The starting design is a 113-residue nanobody directed against a cupin domain-containing protein from Actinomycetota. All structures and outcomes described here are computed predictions, and none has been measured.

Target sequence: MYSEPLRALRARSLASPAANFQGAVRNHHVTEGKTELEVLSVWFPAGGRTNSHAHTADQVLVVTEGEIAVGIGTDRYLLRPGEMIVIPPNVWHWHGATPHSDGCHLSIKLTTPTDWGAPPAGDQVEFDAYDDWASWLQGAGG

Starting nanobody: QVQLVESGGGLVQPGRSLRLSCAASGYIVEFNLAAWYRQAPGKQRELVASINNKGKTTYADSVKGRFTISRDNGKNTVYLQMNSLKPEDTAVYYCNVWDFAYWGQGTQVTVSS

Backbone model:
Amino acid sequence: MYSEPLRALRARSLASPAANFQGAVRNHHVTEGKTELEVLSVWFPAGGRTNSHAHTADQVLVVTEGEIAVGIGTDRYLLRPGEMIVIPPNVWHWHGATPHSDGCHLSIKLTTPTDWGAPPAGDQVEFDAYDDWASWLQGAGG
Amino acid sequence: QVQLVESGGGLVQPGRSLRLSCAASGYIVEFNLAAWYRQAPGKQRELVASINNKGKTTYADSVKGRFTISRDNGKNTVYLQMNSLKPEDTAVYYCNVWDFAYWGQGTQVTVSS
């Protein structure tokens, strides 16, 4: 299986493991671990997000539905459908929906380890800053 | 590449216990985030439990207080202790390590009188 509309993929999604996610996040592994590329479609409910993490390969996030917030250190990005960001290896980040609406993105990278361990000092503070969304959004790039 | 092998399933009576194991081999041996899912016939696969590298665990409401997820990084193994088993727990149980989106072939758990 190689291609289906995103709507059809959501029907086959699974709940993401909750230990490292906020909210009822769902995912579908499009490539199913069968290729060197990991392609995930990830659906975030309003307020849903990953915890902070890092990969050992470049990661491309491509927004397909709603808006996706991305935090990288003190840098804040709000992405809309059709927009993308490339996150370099070993850069700690989080991403997810806004507090007010659902969102979906593709995640594309080489199949490599994810480190959910100990983010750099200060990253937890920036992660928590999302809870004051109006203020967070004023600090977002652009 | 990573390979996951689930074991420990079987046929048991209601109220009994089983311990499932998921052994990982290959390139990634660290369980920063691991999970157990289950799939009953005719139903969607559902998340049962997850554990992260800080020891935070989560459970589906239907198994809270009865199931315990744990891990042994020295043996590259994740466990699911299943106590007080009910017929509703009958399913194929799969482990998953989020890092590589890999699944094993699953282990059957059948709870029946």
């Amino acid at each position: 299986m190689y291609s289906e509309p995103l709507r059809a993929l959501r029907a086959r999604s699974l709940a993401s493991p909750a230990a490292n996610f906020q909210g009822a996040v769902r995912n579908h592994h499009v490539t199913e671990g069968k290729t060197e590329l990991e392609v995930l479609s990830v659906w975030f409910p309003a307020g849903g997000r990953t915890n902070s993490h890092a990969h050992t390969a470049d990661q491309v996030l491509v927004v397909t539905e709603g808006e996706i917030a991305v935090g990288i250190g003190t840098d804040r990005y709000l992405l809309r459908p059709g927009e993308m960001i490339v996150i370099p290896p070993n850069v700690w980040h989080w991403h997810g929906a806004t507090p007010h609406s659902d969102g979906c993105h593709l995640s594309i990278k080489l199949t490599t380890p994810t480190d959910w361990g100990a983010p750099p000092a200060g990253d937890q503070v920036e992660f928590d800053a999302y809870d004051d969304w109006a203020s967070w959004l004023q600090g977002a790039g652009g | 590449q990573v390979q996951l092998v689930e074991s420990g399933g079987g046929l048991v009576q209601p109220g009994r216990s089983l311990r499932l194991s998921c052994a990982a081999s290959g390139y990634i041996v660290e369980f920063n985030l691991a999970a157990w899912y289950r799939q009953a016939p005719g139903k969607q696969r559902e998340l049962v439990a997850s554990i992260n590298n800080k020891g935070k665990t989560t459970y589906a409401d239907s198994v809270k207080g009865r199931f315990t997820i744990s891990r042994d990084n020295g043996k590259n193994t994740v466990y699911l202790q299943m106590n007080s088993l009910k017929p509703e727990d009958t399913a194929v149980y799969y482990c998953n390590v989020w890092d590589f989106a890999y699944w094993g072939q699953g282990t059957q758990v059948t709870v029946s009188s």

Residues are numbered sequentially along each chain, without an antibody numbering scheme. The nanobody sits mainly on two target loops. Its framework residues Y37, R45, L47 and W103 cover target L14, A15 and P17, while S50, N52 and T58 of CDR2 follow that loop from P17 to N20. Binder N32 and D99 meet the other loop at T114, and binder L33 lies between the two.

## Mutant 1: N32->G, L33->K, N53->S

In CDR1, N32 hydrogen-bonds to the backbone of target T114, and L33 rests against target P17, N20 and W116. N53 of CDR2 grazes target W116 and G117. The substitutions are predicted to leave the nanobody far less able to bind, so the starting design remains the template on which changes are made. No reliable pose emerges. A charge between proline and tryptophan rings is probably costly, although L33->K is not tested alone.

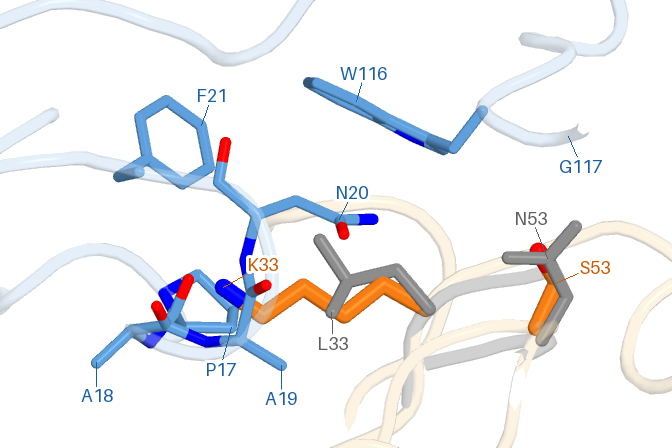
L33->K and N53->S laid onto the template's pose near target P17, N20 and W116, with old side chains gray, new ones orange and target residues blue. Dashes in these pictures mark polar contacts in a single prediction; a bond that most other predictions lack is treated as absent in the text.

## Mutant 2: I28->S, E30->G

Neither of these CDR1 residues has a lasting contact with the target. Following their substitution, the nanobody is expected to bind more tightly, and this mutant becomes the template. The new residues make no lasting contact either, so direct interactions do not explain the gain.

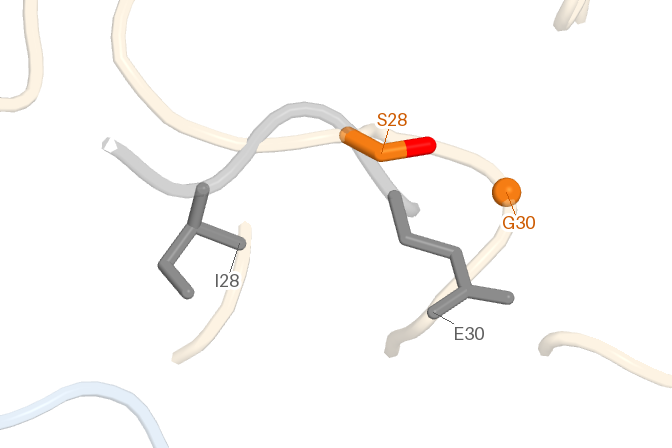
I28->S and E30->G, with the earlier binder laid onto the mutant's pose and no target residue near enough to draw.

## Mutant 3: V29->L, T58->D

V29 of CDR1 has no stable target partner, while T58 of CDR2 lies against target A18 and A19. In the model, this pair hurts binding, and it is discarded. D58 retains only the A18 contact, and binder S50 loses its hydrogen bond to the A18 backbone. Aspartate may fit poorly against this loop while serine occupies position 50.

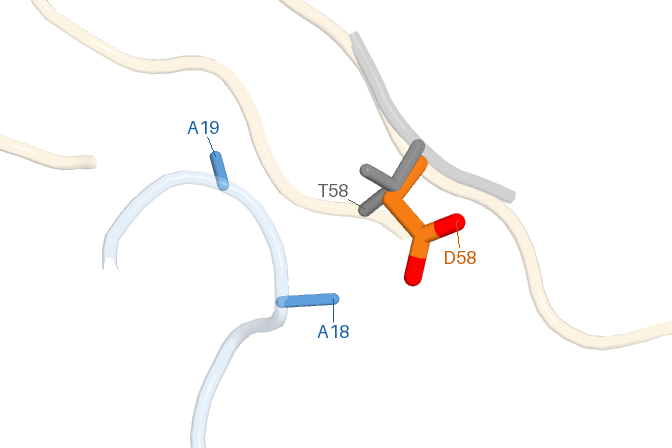
T58->D beside target A18 and A19.

## Mutant 4: V29->L, T58->D, A101->G

The same pair is joined by a substitution at A101 of CDR3, which touches target H29. This mutant is predicted to associate less readily than the template, which is kept. The G101 backbone hydrogen-bonds to H29, and binder F100 gains contact with target T111. However, the bond from binder S50 to target A18 is again missing, and the new contacts apparently do not compensate.

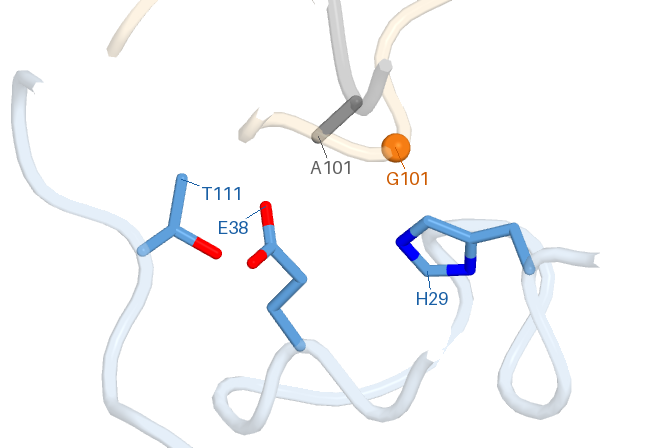
A101->G beside target H29, E38 and T111.

## Mutant 5: L33->F, F100->L

Binder L33 sits among target P17, N20 and W116, and F100 of CDR3 lies on the target's strand residues N27 and L40. The exchange severely compromises predicted affinity and is not retained. The complex cannot be modelled with confidence. Phenylalanine may crowd the space between the target loops, though the change at position 100 could also contribute.

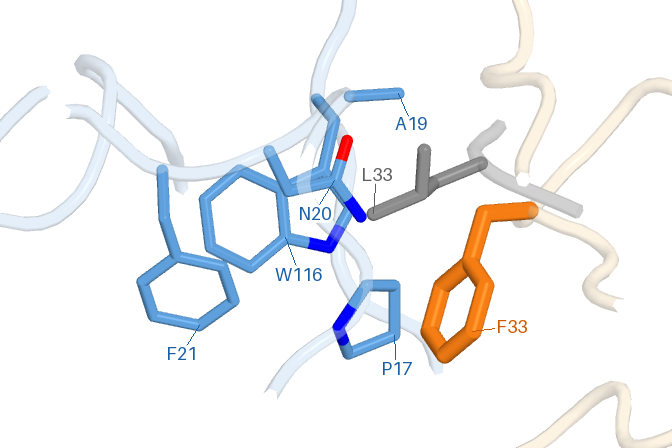
L33->F among target P17, N20, F21 and W116.

## Mutant 6: F31->I, A101->G

F31 of CDR1 only brushes target W116, and binder A101 contacts target H29. The mutant is predicted to be better able to bind and becomes the template. I31 has no persistent contact, G101 lightly meets target H29, E38 and T111, and binder Y102 now reaches target T112. Glycine may let CDR3 settle more comfortably, but its share cannot be separated from that of F31->I.

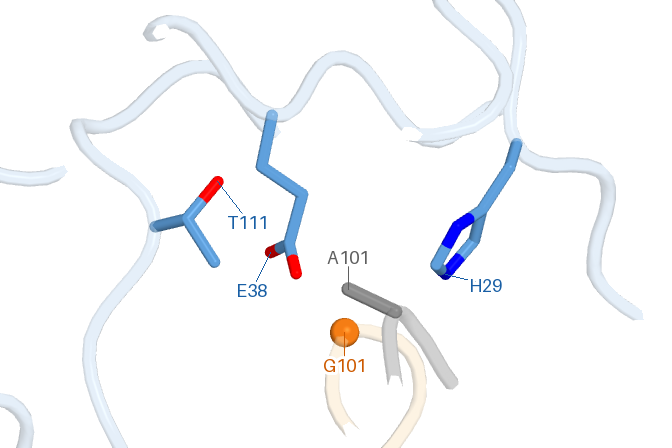
A101->G near target H29, E38 and T111.

## Mutant 7: S50->N, G101->L

Binder S50 touches target P17 and hydrogen-bonds to the backbone of A18 and A19, while binder G101 skims target H29, E38 and T111. With these substitutions, the nanobody is expected to bind far less tightly, and the template stands. No dependable pose is found. Both side chains grow close to the target, which makes crowding a plausible cause.

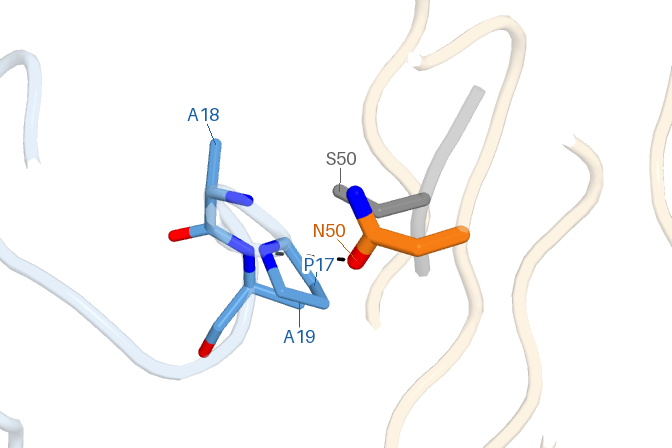
S50->N beside target P17, A18 and A19.

## Mutant 8: N53->L, K54->R, W98->D

In CDR2, N53 hydrogen-bonds to the backbone of target G117, and K54 has no regular partner. W98 of CDR3 bonds through its own backbone to target W116. Together the substitutions do great harm to modelled binding and are dropped. The pose is uncertain, but leucine cannot reproduce the asparagine's hydrogen bond, and replacing a large aromatic ring with a charge may unsettle CDR3.

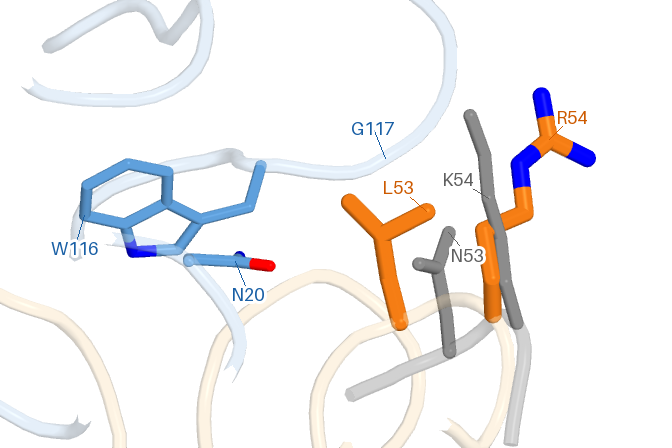
N53->L and K54->R laid onto the template's pose near target N20, W116 and G117.

## Mutant 9: L33->D, Y102->S

Binder L33 contacts target P17, N20 and W116, and Y102 of CDR3 covers target T112 and P113. The mutant is computed to associate far less readily, leaving the template unchanged. It has no convincing pose. Lysine, phenylalanine and aspartate at position 33 have now all accompanied large losses, suggesting a preference for a medium aliphatic side chain, although each came with other substitutions.

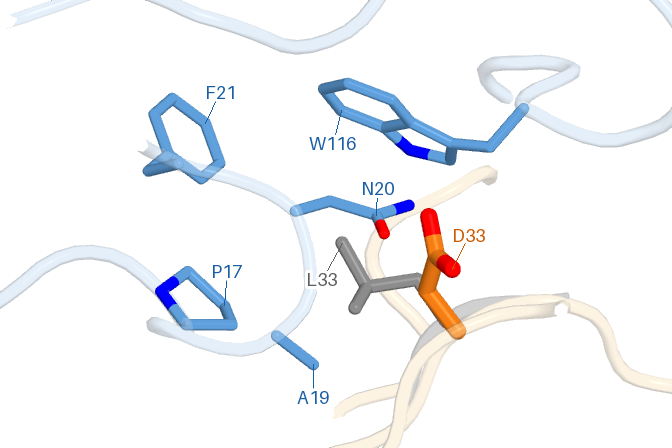
L33->D laid onto the template's pose among target P17, N20, F21 and W116.

## Mutant 10: Y27->W, D99->Y, G101->D

Y27 of CDR1 leans on target P113. In CDR3, D99 hydrogen-bonds to target T114 near the like-charged target E38, which binder G101 also grazes. The combination sharply reduces predicted affinity and is set aside. Without a trustworthy pose, the cause is conjectural: tyrosine may disrupt the T114 bond, while D101 would put a negative charge back beside E38.

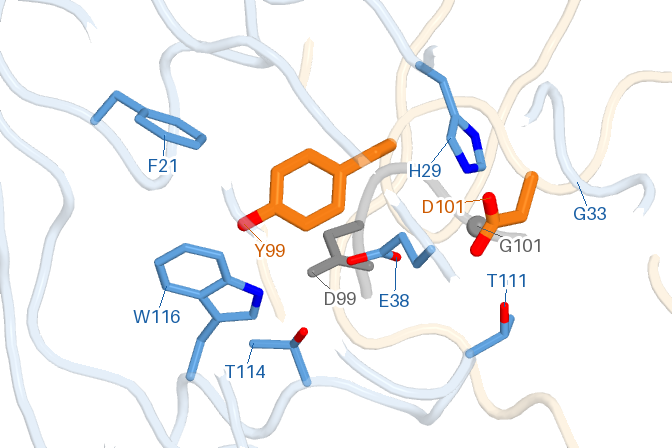
D99->Y and G101->D near target H29, E38, T111 and T114.

## Mutant 11: S50->G, T58->D, F100->G

Binder S50 bonds to the backbone of target A18 and A19, and binder T58 touches A18. Binder F100 lies across target N27, H29 and L40, with a backbone hydrogen bond to H29. The substitutions are predicted to leave the nanobody better able to bind, and all three enter the template.

The pose shifts. D58 now rests on target P17 and A18 and takes over the backbone bonds to A18 and A19, while G50 scarcely meets P17. The G100 backbone hydrogen-bonds to target E38 and to the backbone of target G33. Binder V29 gains target T111, T112 and P113, as binder Y27 leaves P113 and binder N32 and L33 leave target W116. Since T58->D accompanied losses when S50 was present, removing the serine may open the loop's backbone amides to the carboxylate. No substitution is isolated here, however.

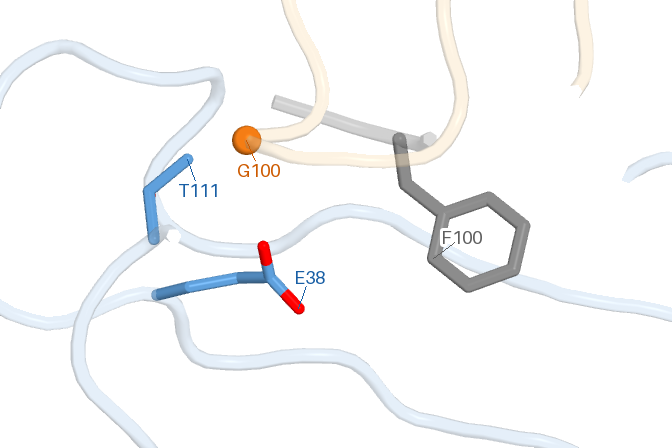
F100->G near target E38 and T111, with the earlier binder laid onto the mutant's pose.

## Mutant 12: N32->G, N96->T

Binder N32 still hydrogen-bonds to the backbone of target T114, whereas N96 of CDR3 has no sustained contact. After these substitutions, binding is expected to be much weaker, and the template is retained. G32 hardly reaches T114, and T96 remains unengaged. Binder I31 gains target P113, but V29 loses its hold on target T111 to P113. The asparagine probably anchors CDR1, which would also fit mutant 1.

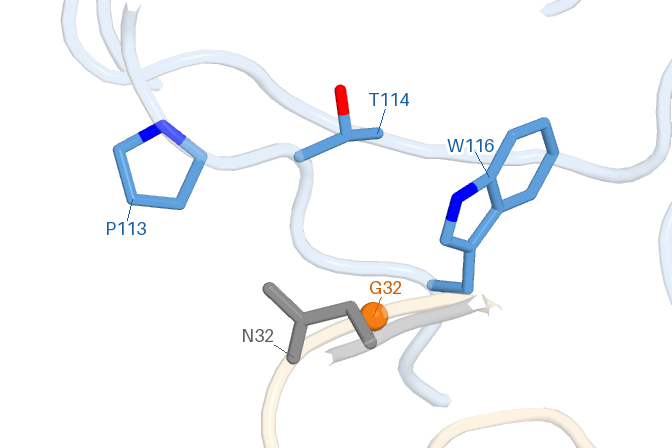
N32->G beside target P113, T114 and W116.

## Mutant 13: A35->I, G50->L

A35 of CDR1 and G50 of CDR2 both lie just within reach of target P17. Enlarging them is predicted to hurt binding badly, and neither change is kept. No reliable complex results. As with S50->N, added bulk may deny the target loop room to lie against the nanobody.

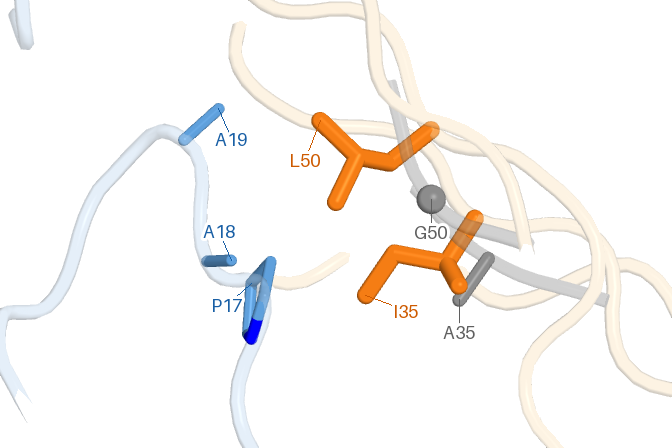
A35->I and G50->L beside target P17, A18 and A19.

## Mutant 14: V97->Y, Y102->T

In CDR3, V97 makes no consistent contact, and Y102 now rests on target G33. The modelled mutant associates far less readily, so the template stays. Neither new residue engages the target. Hydrogen bonds appear from binder Q44 to target A11 and from binder W98 to target H29, but binder V29 loses target T111 and T112, and binder G100 loses target E38. This suggests that CDR3 rearranges at the expense of more useful contacts.

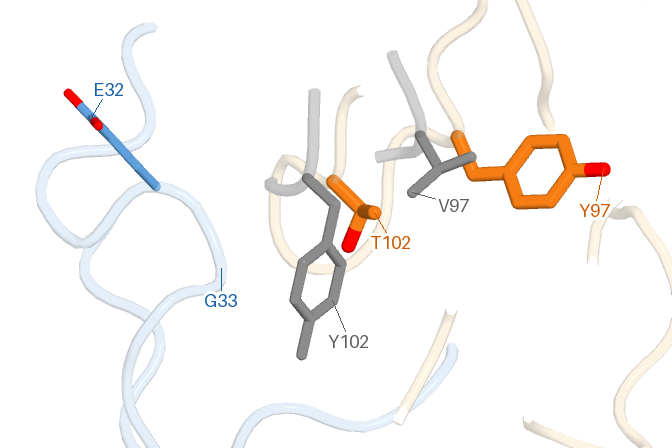
V97->Y and Y102->T with target E32 and G33.

## Mutant 15: V29->F, V97->I, G100->P

Binder V29 lies along target T111, T112 and P113, binder V97 has no steady partner, and binder G100 bonds to target G33 and E38. The substitutions compromise predicted affinity and are not adopted. F29 and I97 make no lasting contact, and P100 takes over the T111 to P113 patch. Binder Y27, Q44 and W98 gain contacts, but D99 loses its bond to the backbone of target T114. Proline lacks an amide hydrogen and probably cannot reproduce glycine's backbone bonding.

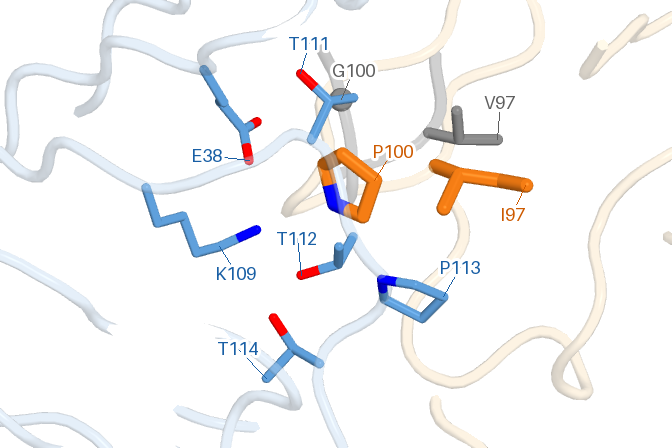
G100->P and V97->I near target E38 and T111 to T114.

## The resulting design and the target's preferences

The best design is mutant 11, which carries I28->S, E30->G, F31->I, S50->G, T58->D, F100->G and A101->G. It is predicted to bind far better than the starting nanobody, and its interface is modelled with confidence.

Final sequence: QVQLVESGGGLVQPGRSLRLSCAASGYSVGINLAAWYRQAPGKQRELVAGINNKGKTDYADSVKGRFTISRDNGKNTVYLQMNSLKPEDTAVYYCNVWDGGYWGQGTQVTVSS

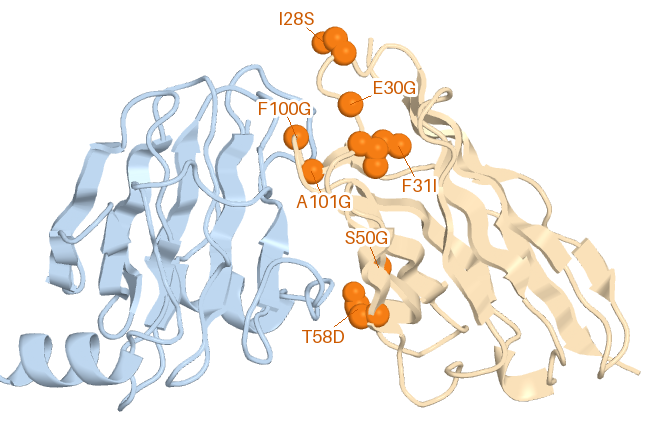
The final complex, with the target pale blue, the binder pale orange and side chains that differ from the start as orange spheres.

The predictions favor a binder that holds both target loops through nonpolar packing and hydrogen bonds to their backbones. Along target L14 to F21, this means the framework surface of Y37, R45, L47 and W103, a leucine at 33, and polar N52 and D58, the latter paired with glycine at 50. Along target T111 to T114, it means a compact V29 and hydrogen-bonding side chains at N32 and D99. In CDR3, aromatic W98 covers target F21, N27 and L40, Y102 meets target G33, and glycine at 100 presents its backbone to target G33 and E38.

The predictions disfavor charge or an aromatic ring at binder position 33, bulk at 35, 50 or 101, and loss of the N32 side chain. Because these substitutions were made in groups, each preference remains an inference.